Researcher: The target is a DUF3368 domain-containing protein from Methylococcales, possibly just one domain of it: MAKTDHLLIVADAGPLIHLDELSALDVLSDYAAVLVPNAVWLEVQQHRPQALLQINVKLIRQATPIVSDRVKAMAVLYTLHHGEREALELCLTHPLIC

The starting binder is a nanobody, numbered sequentially along its chain: QVQLQESGGGLVQAGGSLRLSCAASGSISGANVVGWYRQAPGKQRELVAHSYSDGTLKYADSVKGRFTISRDNAKNTVYLQMNSLKPEDTAVYYCNALFIDYYLSVSEYWGQGTQVTVSS

Backbone model:
């Protein structure tokens, strides 16, 4: 029987970069996995690629989803960045921990 | 359901090599993460290596450069090549696979373990 474990969806690169700078990224190890939208992944890769290689946190690169019209409308209203749009779409379609 | 079965453990002298295999009863091609953990007597289980579906490989610092994880999806098998073995590598080694489905449900599977003993 499959059971639902807690996942984290990361909306911004800052937390991943800063936690790794503090040698504290492993605080995220309590989650079964950490979903990282592709735009956020690329930003971390550019600024602190070693964060993506930390062994104690399962960072799962999520392929860029097709962004729904609802998320596009919210992005216009709230001036959302690319990574925020992808994270919002994941949260709207999958009501897990965000 | 996926069942995982490790093999290839045994006794080896320091400096030697072993190759562990983990055969899966179901498909592992969809696994987001497959990997190896180890547990020495009286210690907590620790991560040794992970292989991610995007091609990323991660290793514990203590095994980098000596151990290599690989998978063969056609054979439904995950491998751990262990070279330059040290007595501190002595442990029970466990295979692990983690799946995340379309609805973001997590399923995690463990093997029963295989003993690796490295003598000095």
């Amino acid at each position: 029987m499959a059971k639902t474990d807690h996942l984290l969806i990361v909306a911004d690169a800052g937390p991943l970069i800063h936690l790794d700078e503090l040698s504290a990224l492993d605080v995220l190890s309590d989650y079964a996995a950490v979903l990282v939208p592709n735009a956020v992944w690329l930003e971390v890769q550019q600024h602190r690629p070693q964060a993506l290689l930390q062994i104690n946190v399962k960072l799962i690169r999520q392929a860029t989803p097709i962004v729904s019209d609802r998320v596009k409308a919210m992005a216009v209203l709230y001036t959302l960045h690319h990574g925020e749009r992808e994270a919002l779409e994941l949260c709207l379609t999958h009501p897990l921990i965000c | 359901q996926v069942q995982l079965q490790e093999s290839g453990g045994g006794l080896v002298q320091a400096g030697g090599s072993l190759r562990l295999s983990c055969a899966a009863s179901g498909s592992i091609s969809g696994a987001n993460v497959v990997g190896w953990y180890r547990q020495a007597p009286g210690k907590q289980r620790e991560l040794v290596a992970h292989s991610y579906s995007d091609g990323t490989l991660k290793y514990a610092d203590s095994v980098k450069g000596r151990f290599t994880i690989s998978r063969d999806n056609a054979k439904n098998t995950v491998y751990l090549q262990m070279n330059s073995l040290k007595p501190e590598d002595t442990a029970v080694y466990y295979c692990n696979a983690l799946f995340i489905d379309y609805y973001l449900s997590v399923s995690e599977y463990w093997g029963q373990g295989t003993q690796v003993t490295v003598s000095s």

Where do they meet?

Modeller: Structures and outcomes here are computed, not measured, so every verdict on binding is a prediction. The binder's CDR2 meets the target's stretch from Leu52 to Ile60, while CDR3 reaches target Leu7, Ala32, Leu35 and His94. Both chains have a Lys58: the binder's hydrogen-bonds to target backbone, and the target's lies against binder His50, Tyr52, Leu98 and Glu108.

Researcher: Each candidate alters the binder and is compared with the parent, the best design so far. What's the predicted effect of Glu108 to Arg?

Modeller: Negative, strongly so, and no reliable pose emerges. Glu108 forms a salt bridge with target Lys58. Arginine would put a positive charge beside that lysine, probably turning attraction into repulsion. The parent stays.

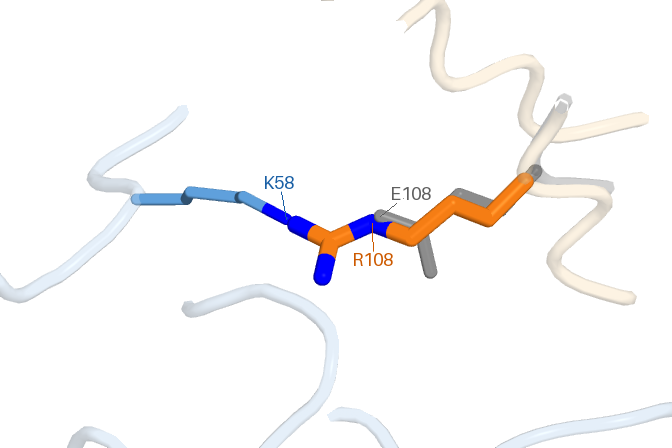
Glu108 to Arg overlaid on the parent's pose near target Lys58, with the old side chain gray, the new one orange and target residues blue. The close-ups each come from a single predicted structure, whose polar contacts are dashed; the discussion ignores those that don't recur across predictions.

Researcher: Is complex formation favoured or disfavoured by Tyr59 to Asp with Tyr103 to Ile?

Modeller: Neither; it's predicted to be about the same. Old and new side chains alike only graze the target, position 59 at Ile55 and position 103 at His94, so there seems little to lose. Binder Leu98 slips off target Lys58, and neither change is kept.

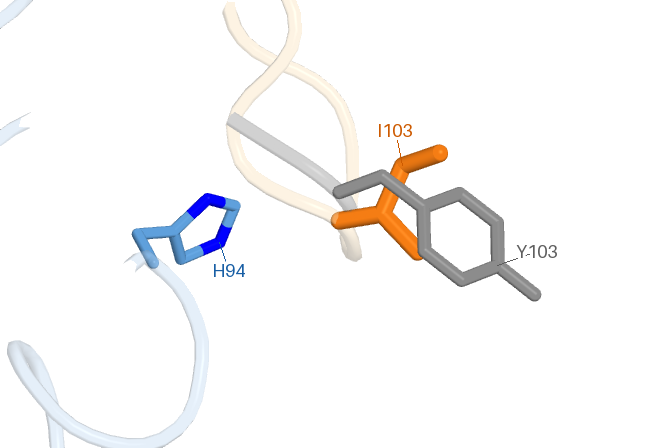
Tyr103 to Ile, with target His94.

Researcher: Is binding preserved, improved or reduced following Asn32 to Arg and Asn96 to Asp?

Modeller: Improved, in the prediction. Asn32 in CDR1 hardly reaches target Ile60, whereas the longer arginine lies against it and hydrogen-bonds to target Gln62 and the backbone of Arg61. Position 96, previously without a steady contact, gains a salt bridge to target Lys58. Nearby contacts shift too, with binder Val33 meeting Ile60 and Leu98 meeting Ala33. Either change could be responsible, and both enter the new parent.

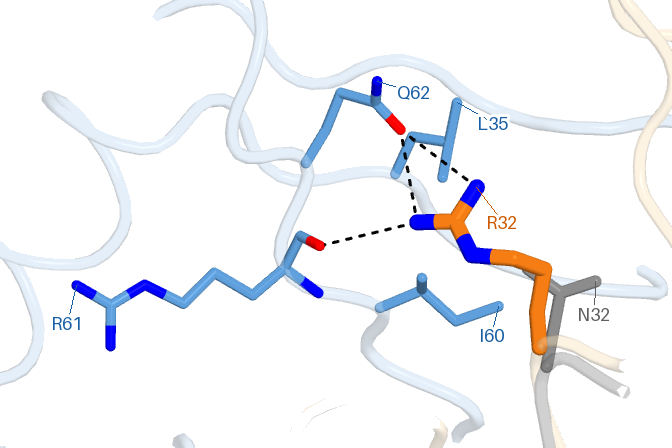
Asn32 to Arg, with target Leu35, Ile60, Arg61 and Gln62.

Researcher: Assume Tyr59 to Ala is introduced. Is binding predicted to drop?

Modeller: No, it's predicted to stay level. Alanine, like tyrosine, just brushes target Ile55, which suggests the ring contributes little. The parent is unchanged.

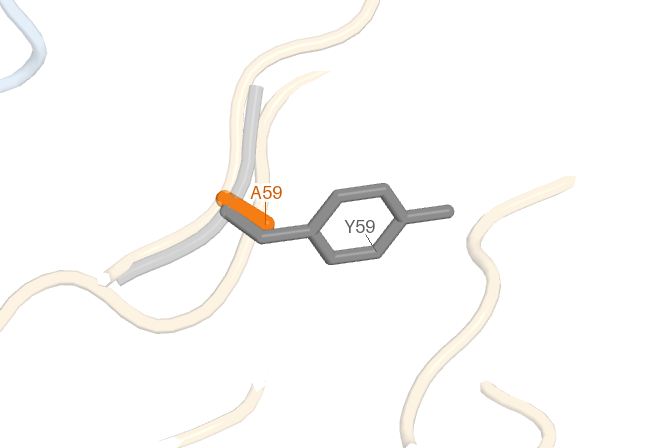
Tyr59 to Ala, with no target residue close enough to draw.

Researcher: What does Leu98 to Phe do to predicted binding?

Modeller: The effect is positive. Leucine rests on target Ala33, while phenylalanine spans Ala32, Ala33, Lys58 and Ile60. The broad ring probably covers this largely nonpolar patch better, including the lysine's hydrocarbon stem. The gain comes even though binder Asp96 and Glu108 both lose their salt bridges to target Lys58. Binder Asp54 also settles against target Arg61, and Phe98 is carried forward.

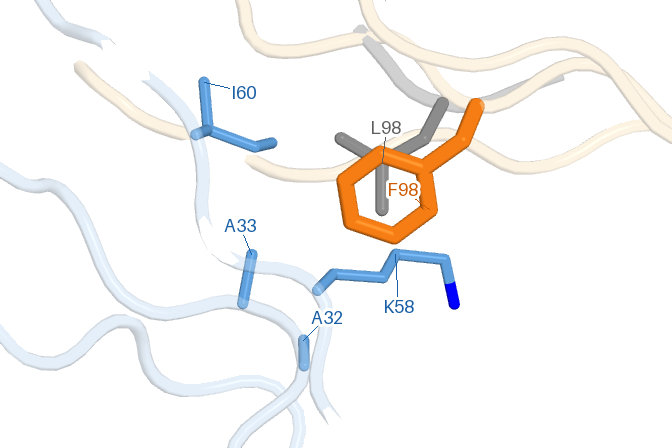
Leu98 to Phe, with target Ala32, Ala33, Lys58 and Ile60.

Researcher: Do Tyr102 to Thr and Glu108 to Gln favour or disfavour the complex?

Modeller: They're predicted to disfavour it heavily, leaving no trustworthy pose. In the parent, Tyr102 only skims target His94 and Glu108 only skims target Lys58, so contacts don't explain the loss. The charge or the loop's shape may matter, but the changes can't be separated. Both are dropped.

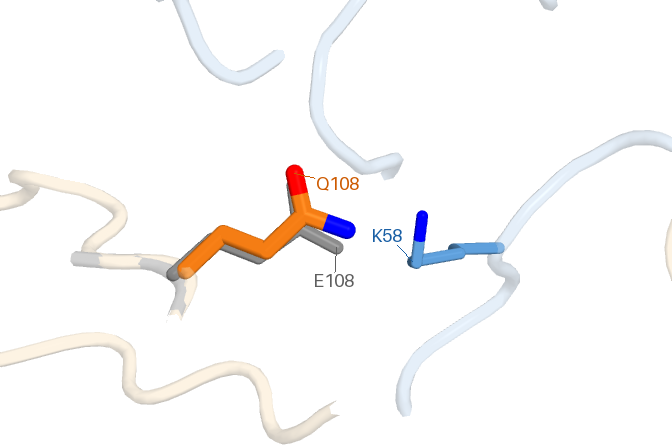
Glu108 to Gln overlaid on the parent's pose, with target Lys58.

Researcher: With the binder's Lys58 to His, is binding preserved, improved or reduced?

Modeller: Reduced, by the prediction. The lysine hydrogen-bonds to the backbone of target Leu52, Gln54 and Val57, and lies along Leu53 and Ile55. Histidine retains that packing but only the bond to Leu52. A short, rigid ring presumably can't serve the surrounding carbonyls as a flexible, charged amine can. Lysine stays.

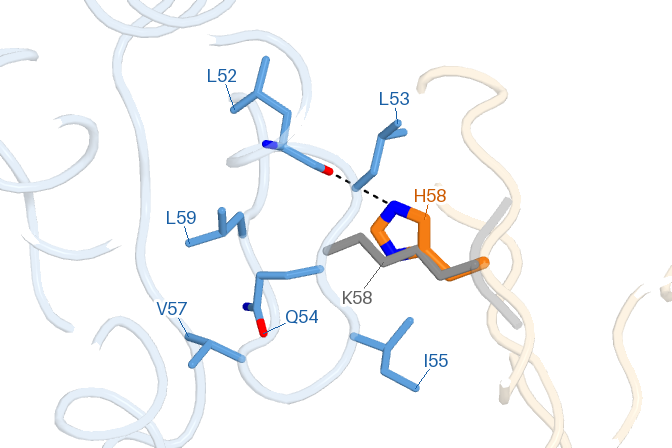
Binder Lys58 to His, with target Leu52, Leu53, Gln54, Ile55, Val57 and Leu59.

Researcher: Suppose we have Asp54 to Arg and Phe98 to Pro. Is binding predicted to drop?

Modeller: Yes, sharply, with no dependable pose. Asp54 lies against target Arg61, where arginine would bring like charges together. Proline would remove the ring covering the Ala32 and Ile60 patch and could distort CDR3. Either might account for it, and neither is kept.

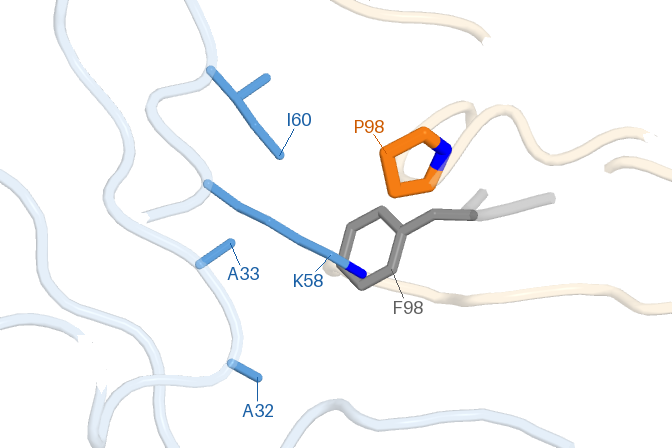
Phe98 to Pro, with target Ala32, Ala33, Lys58 and Ile60.

Researcher: What's the expected effect of the binder's Lys58 to Met?

Modeller: Negative, by a wide margin, and the binder can't be placed with confidence. Methionine has similar reach but no amine to bond with the backbone of target Leu52, Gln54 and Val57. Together with the milder loss for histidine, that suggests hydrogen bonding matters here and packing alone isn't enough. The parent stands.

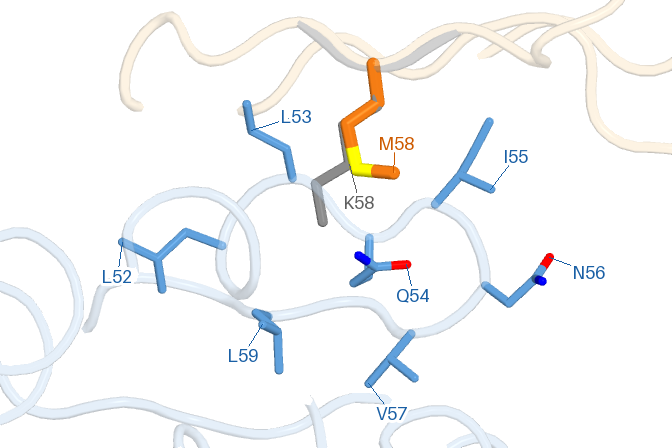
Binder Lys58 to Met overlaid on the parent's pose, with the target stretch from Leu52 to Val57, and Leu59.

Researcher: Is complex formation favoured or disfavoured by Ser53 to Asp with Ser105 to Lys?

Modeller: Favoured, in the model. Neither position holds a steady target contact before or after, though binder Leu104 gains one with target Ile66. An effect on loop shape or electrostatics is possible, but the contacts don't settle the cause. The pair joins the parent.

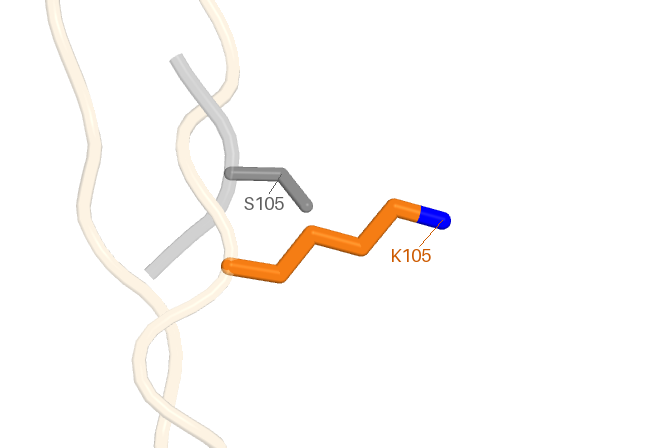
Ser105 to Lys, with no target residue near enough to show.

Researcher: Do Ile100 to Leu and Glu108 to Met preserve, improve or reduce binding?

Modeller: They greatly reduce predicted binding, and no convincing pose remains. Ile100 sits on target Leu7, where leucine's different branching may fit less well, and Glu108 is only marginally in touch with target Lys58. Every candidate replacing Glu108 fares badly, hinting that its charge matters even without a salt bridge, though only the arginine change stands alone. The parent stays.

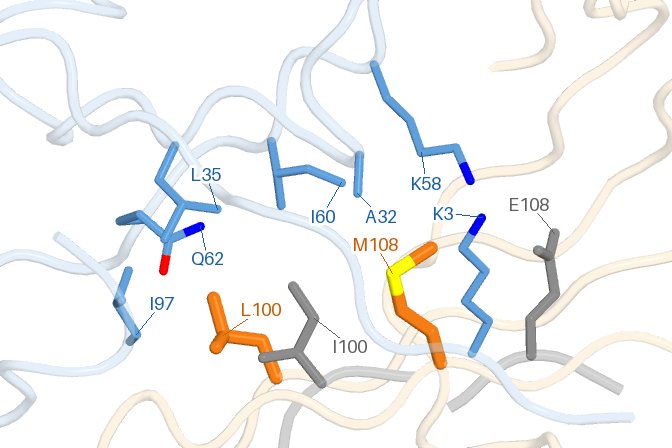
Ile100 to Leu and Glu108 to Met, with target residues including Ala32, Leu35, Lys58 and Ile60.

Researcher: Assume Tyr59 to Leu and Val106 to Ala. Is a drop predicted?

Modeller: No, binding should stay about level. Position 59 still only grazes target Ile55. Alanine gives up most of valine's packing on target Leu7 and Ala32, but other contacts appear, including binder Asp54 with target Trp41, and may compensate. Neither change is adopted.

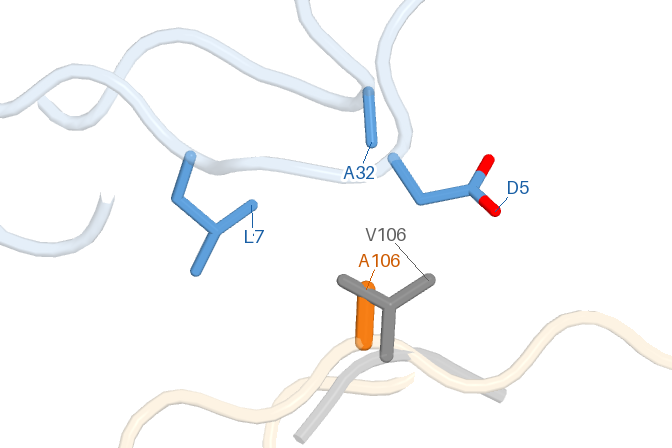
Val106 to Ala, with target Asp5, Leu7 and Ala32.

Researcher: What's the predicted effect of His50 to Glu?

Modeller: Neutral. Histidine leans on target Lys58; glutamate forms a salt bridge with it, and binder Tyr37 adds a hydrogen bond. Meanwhile, the binder's own Lys58 loses its bond to target Leu52. That loss, or the cost of taking charged groups out of water, may cancel the gain. His50 remains.

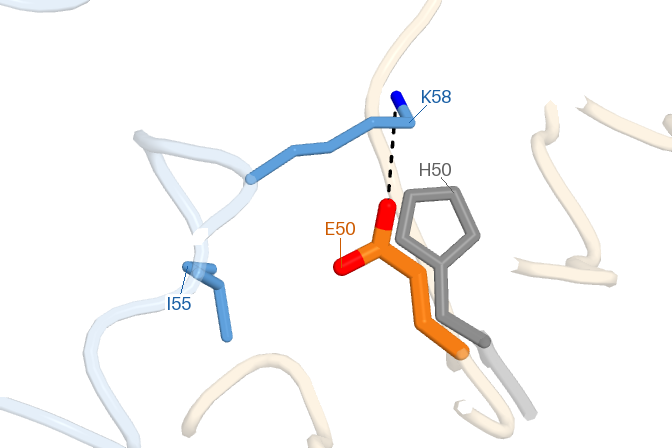
His50 to Glu, with target Ile55 and Lys58.

Researcher: Is the complex favoured or disfavoured by Ser29 to Ala with His50 to Ser?

Modeller: Neither, as modelled. Position 29 has no steady contact either way, and the small serine at 50 loses touch with target Lys58. Binder Leu104 leaves target Leu7 and Ile66, while Tyr102 gains a backbone hydrogen bond to His94. Position 50 seems tolerant, and the parent is retained.

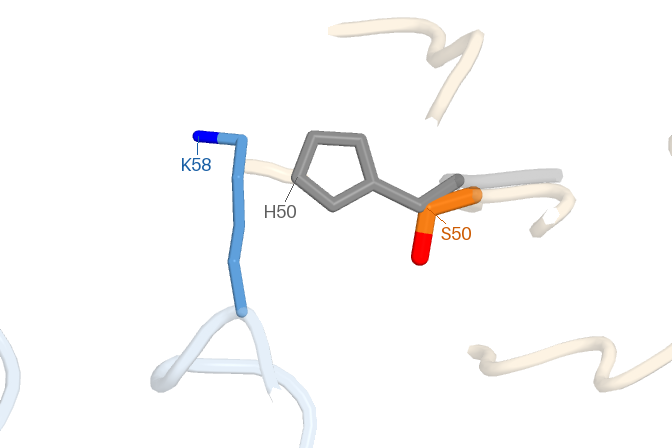
His50 to Ser, with target Lys58.

Researcher: Is binding preserved, improved or reduced following Tyr52 to Leu and Asp54 to Ser?

Modeller: Much reduced, the prediction says. Tyr52 lies across target Lys58 and Ile60, whereas leucine scarcely reaches Leu59. Serine at 54 meets target Trp41 in place of Arg61. Losing the aromatic surface is a plausible cause, though losing the acid could contribute. Both changes are discarded.

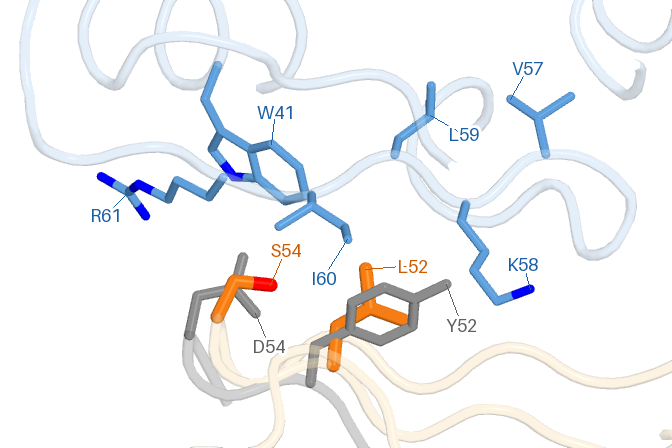
Tyr52 to Leu and Asp54 to Ser, with target Trp41 and Val57 through Arg61.

Researcher: If Tyr52 to Glu and Leu104 to Phe are introduced, is binding predicted to drop?

Modeller: Yes, steeply. Glutamate only brushes target Trp41, Leu59 and Ile60, and binder Lys58 trades its backbone bond to Gln54 for one to Leu59. Phe104 keeps target Leu7 and exchanges Ile66 for Leu35, Gln62, His94 and Ile97, yet that wider contact doesn't rescue the candidate. The missing Tyr52 ring is again a suspect, though it isn't isolated. The parent stays.

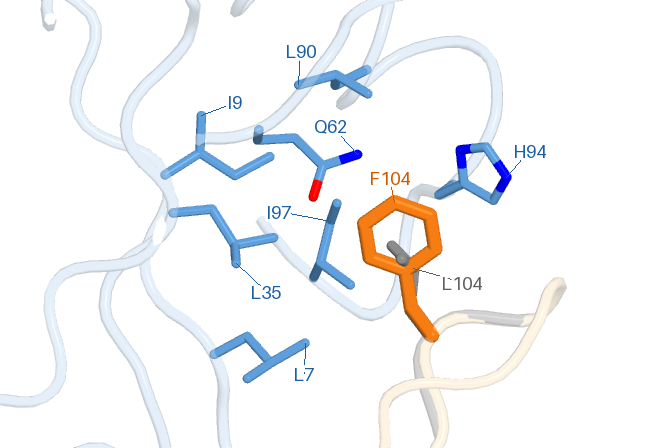
Leu104 to Phe, with target Leu7, Ile9, Leu35, Gln62, Leu90, His94 and Ile97.

Researcher: Which design comes out best overall?

Modeller: The one carrying Asn32 to Arg, Ser53 to Asp, Asn96 to Asp, Leu98 to Phe and Ser105 to Lys. It's predicted to bind far better than the start, with moderate confidence in the interface: QVQLQESGGGLVQAGGSLRLSCAASGSISGARVVGWYRQAPGKQRELVAHSYDDGTLKYADSVKGRFTISRDNAKNTVYLQMNSLKPEDTAVYYCDAFFIDYYLKVSEYWGQGTQVTVSS

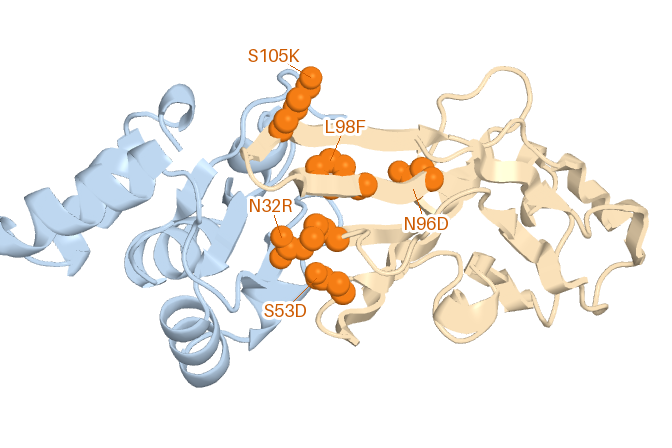
The whole final complex, with the target pale blue, the binder pale orange and side chains that differ from the start as orange spheres.

Researcher: So what does this target want from a binder?

Modeller: The predictions favour lysine at binder position 58, bonding to the backbone of target Leu52, Gln54 and Val57, and an aromatic ring at 98 covering target Ala32, Ala33, Lys58 and Ile60. Single changes support both. Paired changes also point to Tyr52 over target Lys58 and Ile60, and a long hydrogen-bond donor at 32 reaching Arg61 and Gln62. Nonpolar side chains at binder 100, 104 and 106 cover target Leu7, while positions 50 and 59 look permissive.

The predictions argue against replacing binder Lys58 or Glu108, especially with a positive charge at 108, and more tentatively against removing the rings at 52 and 98 or the acid at 54. An extra salt bridge or a wider contact doesn't by itself make a better predicted binder.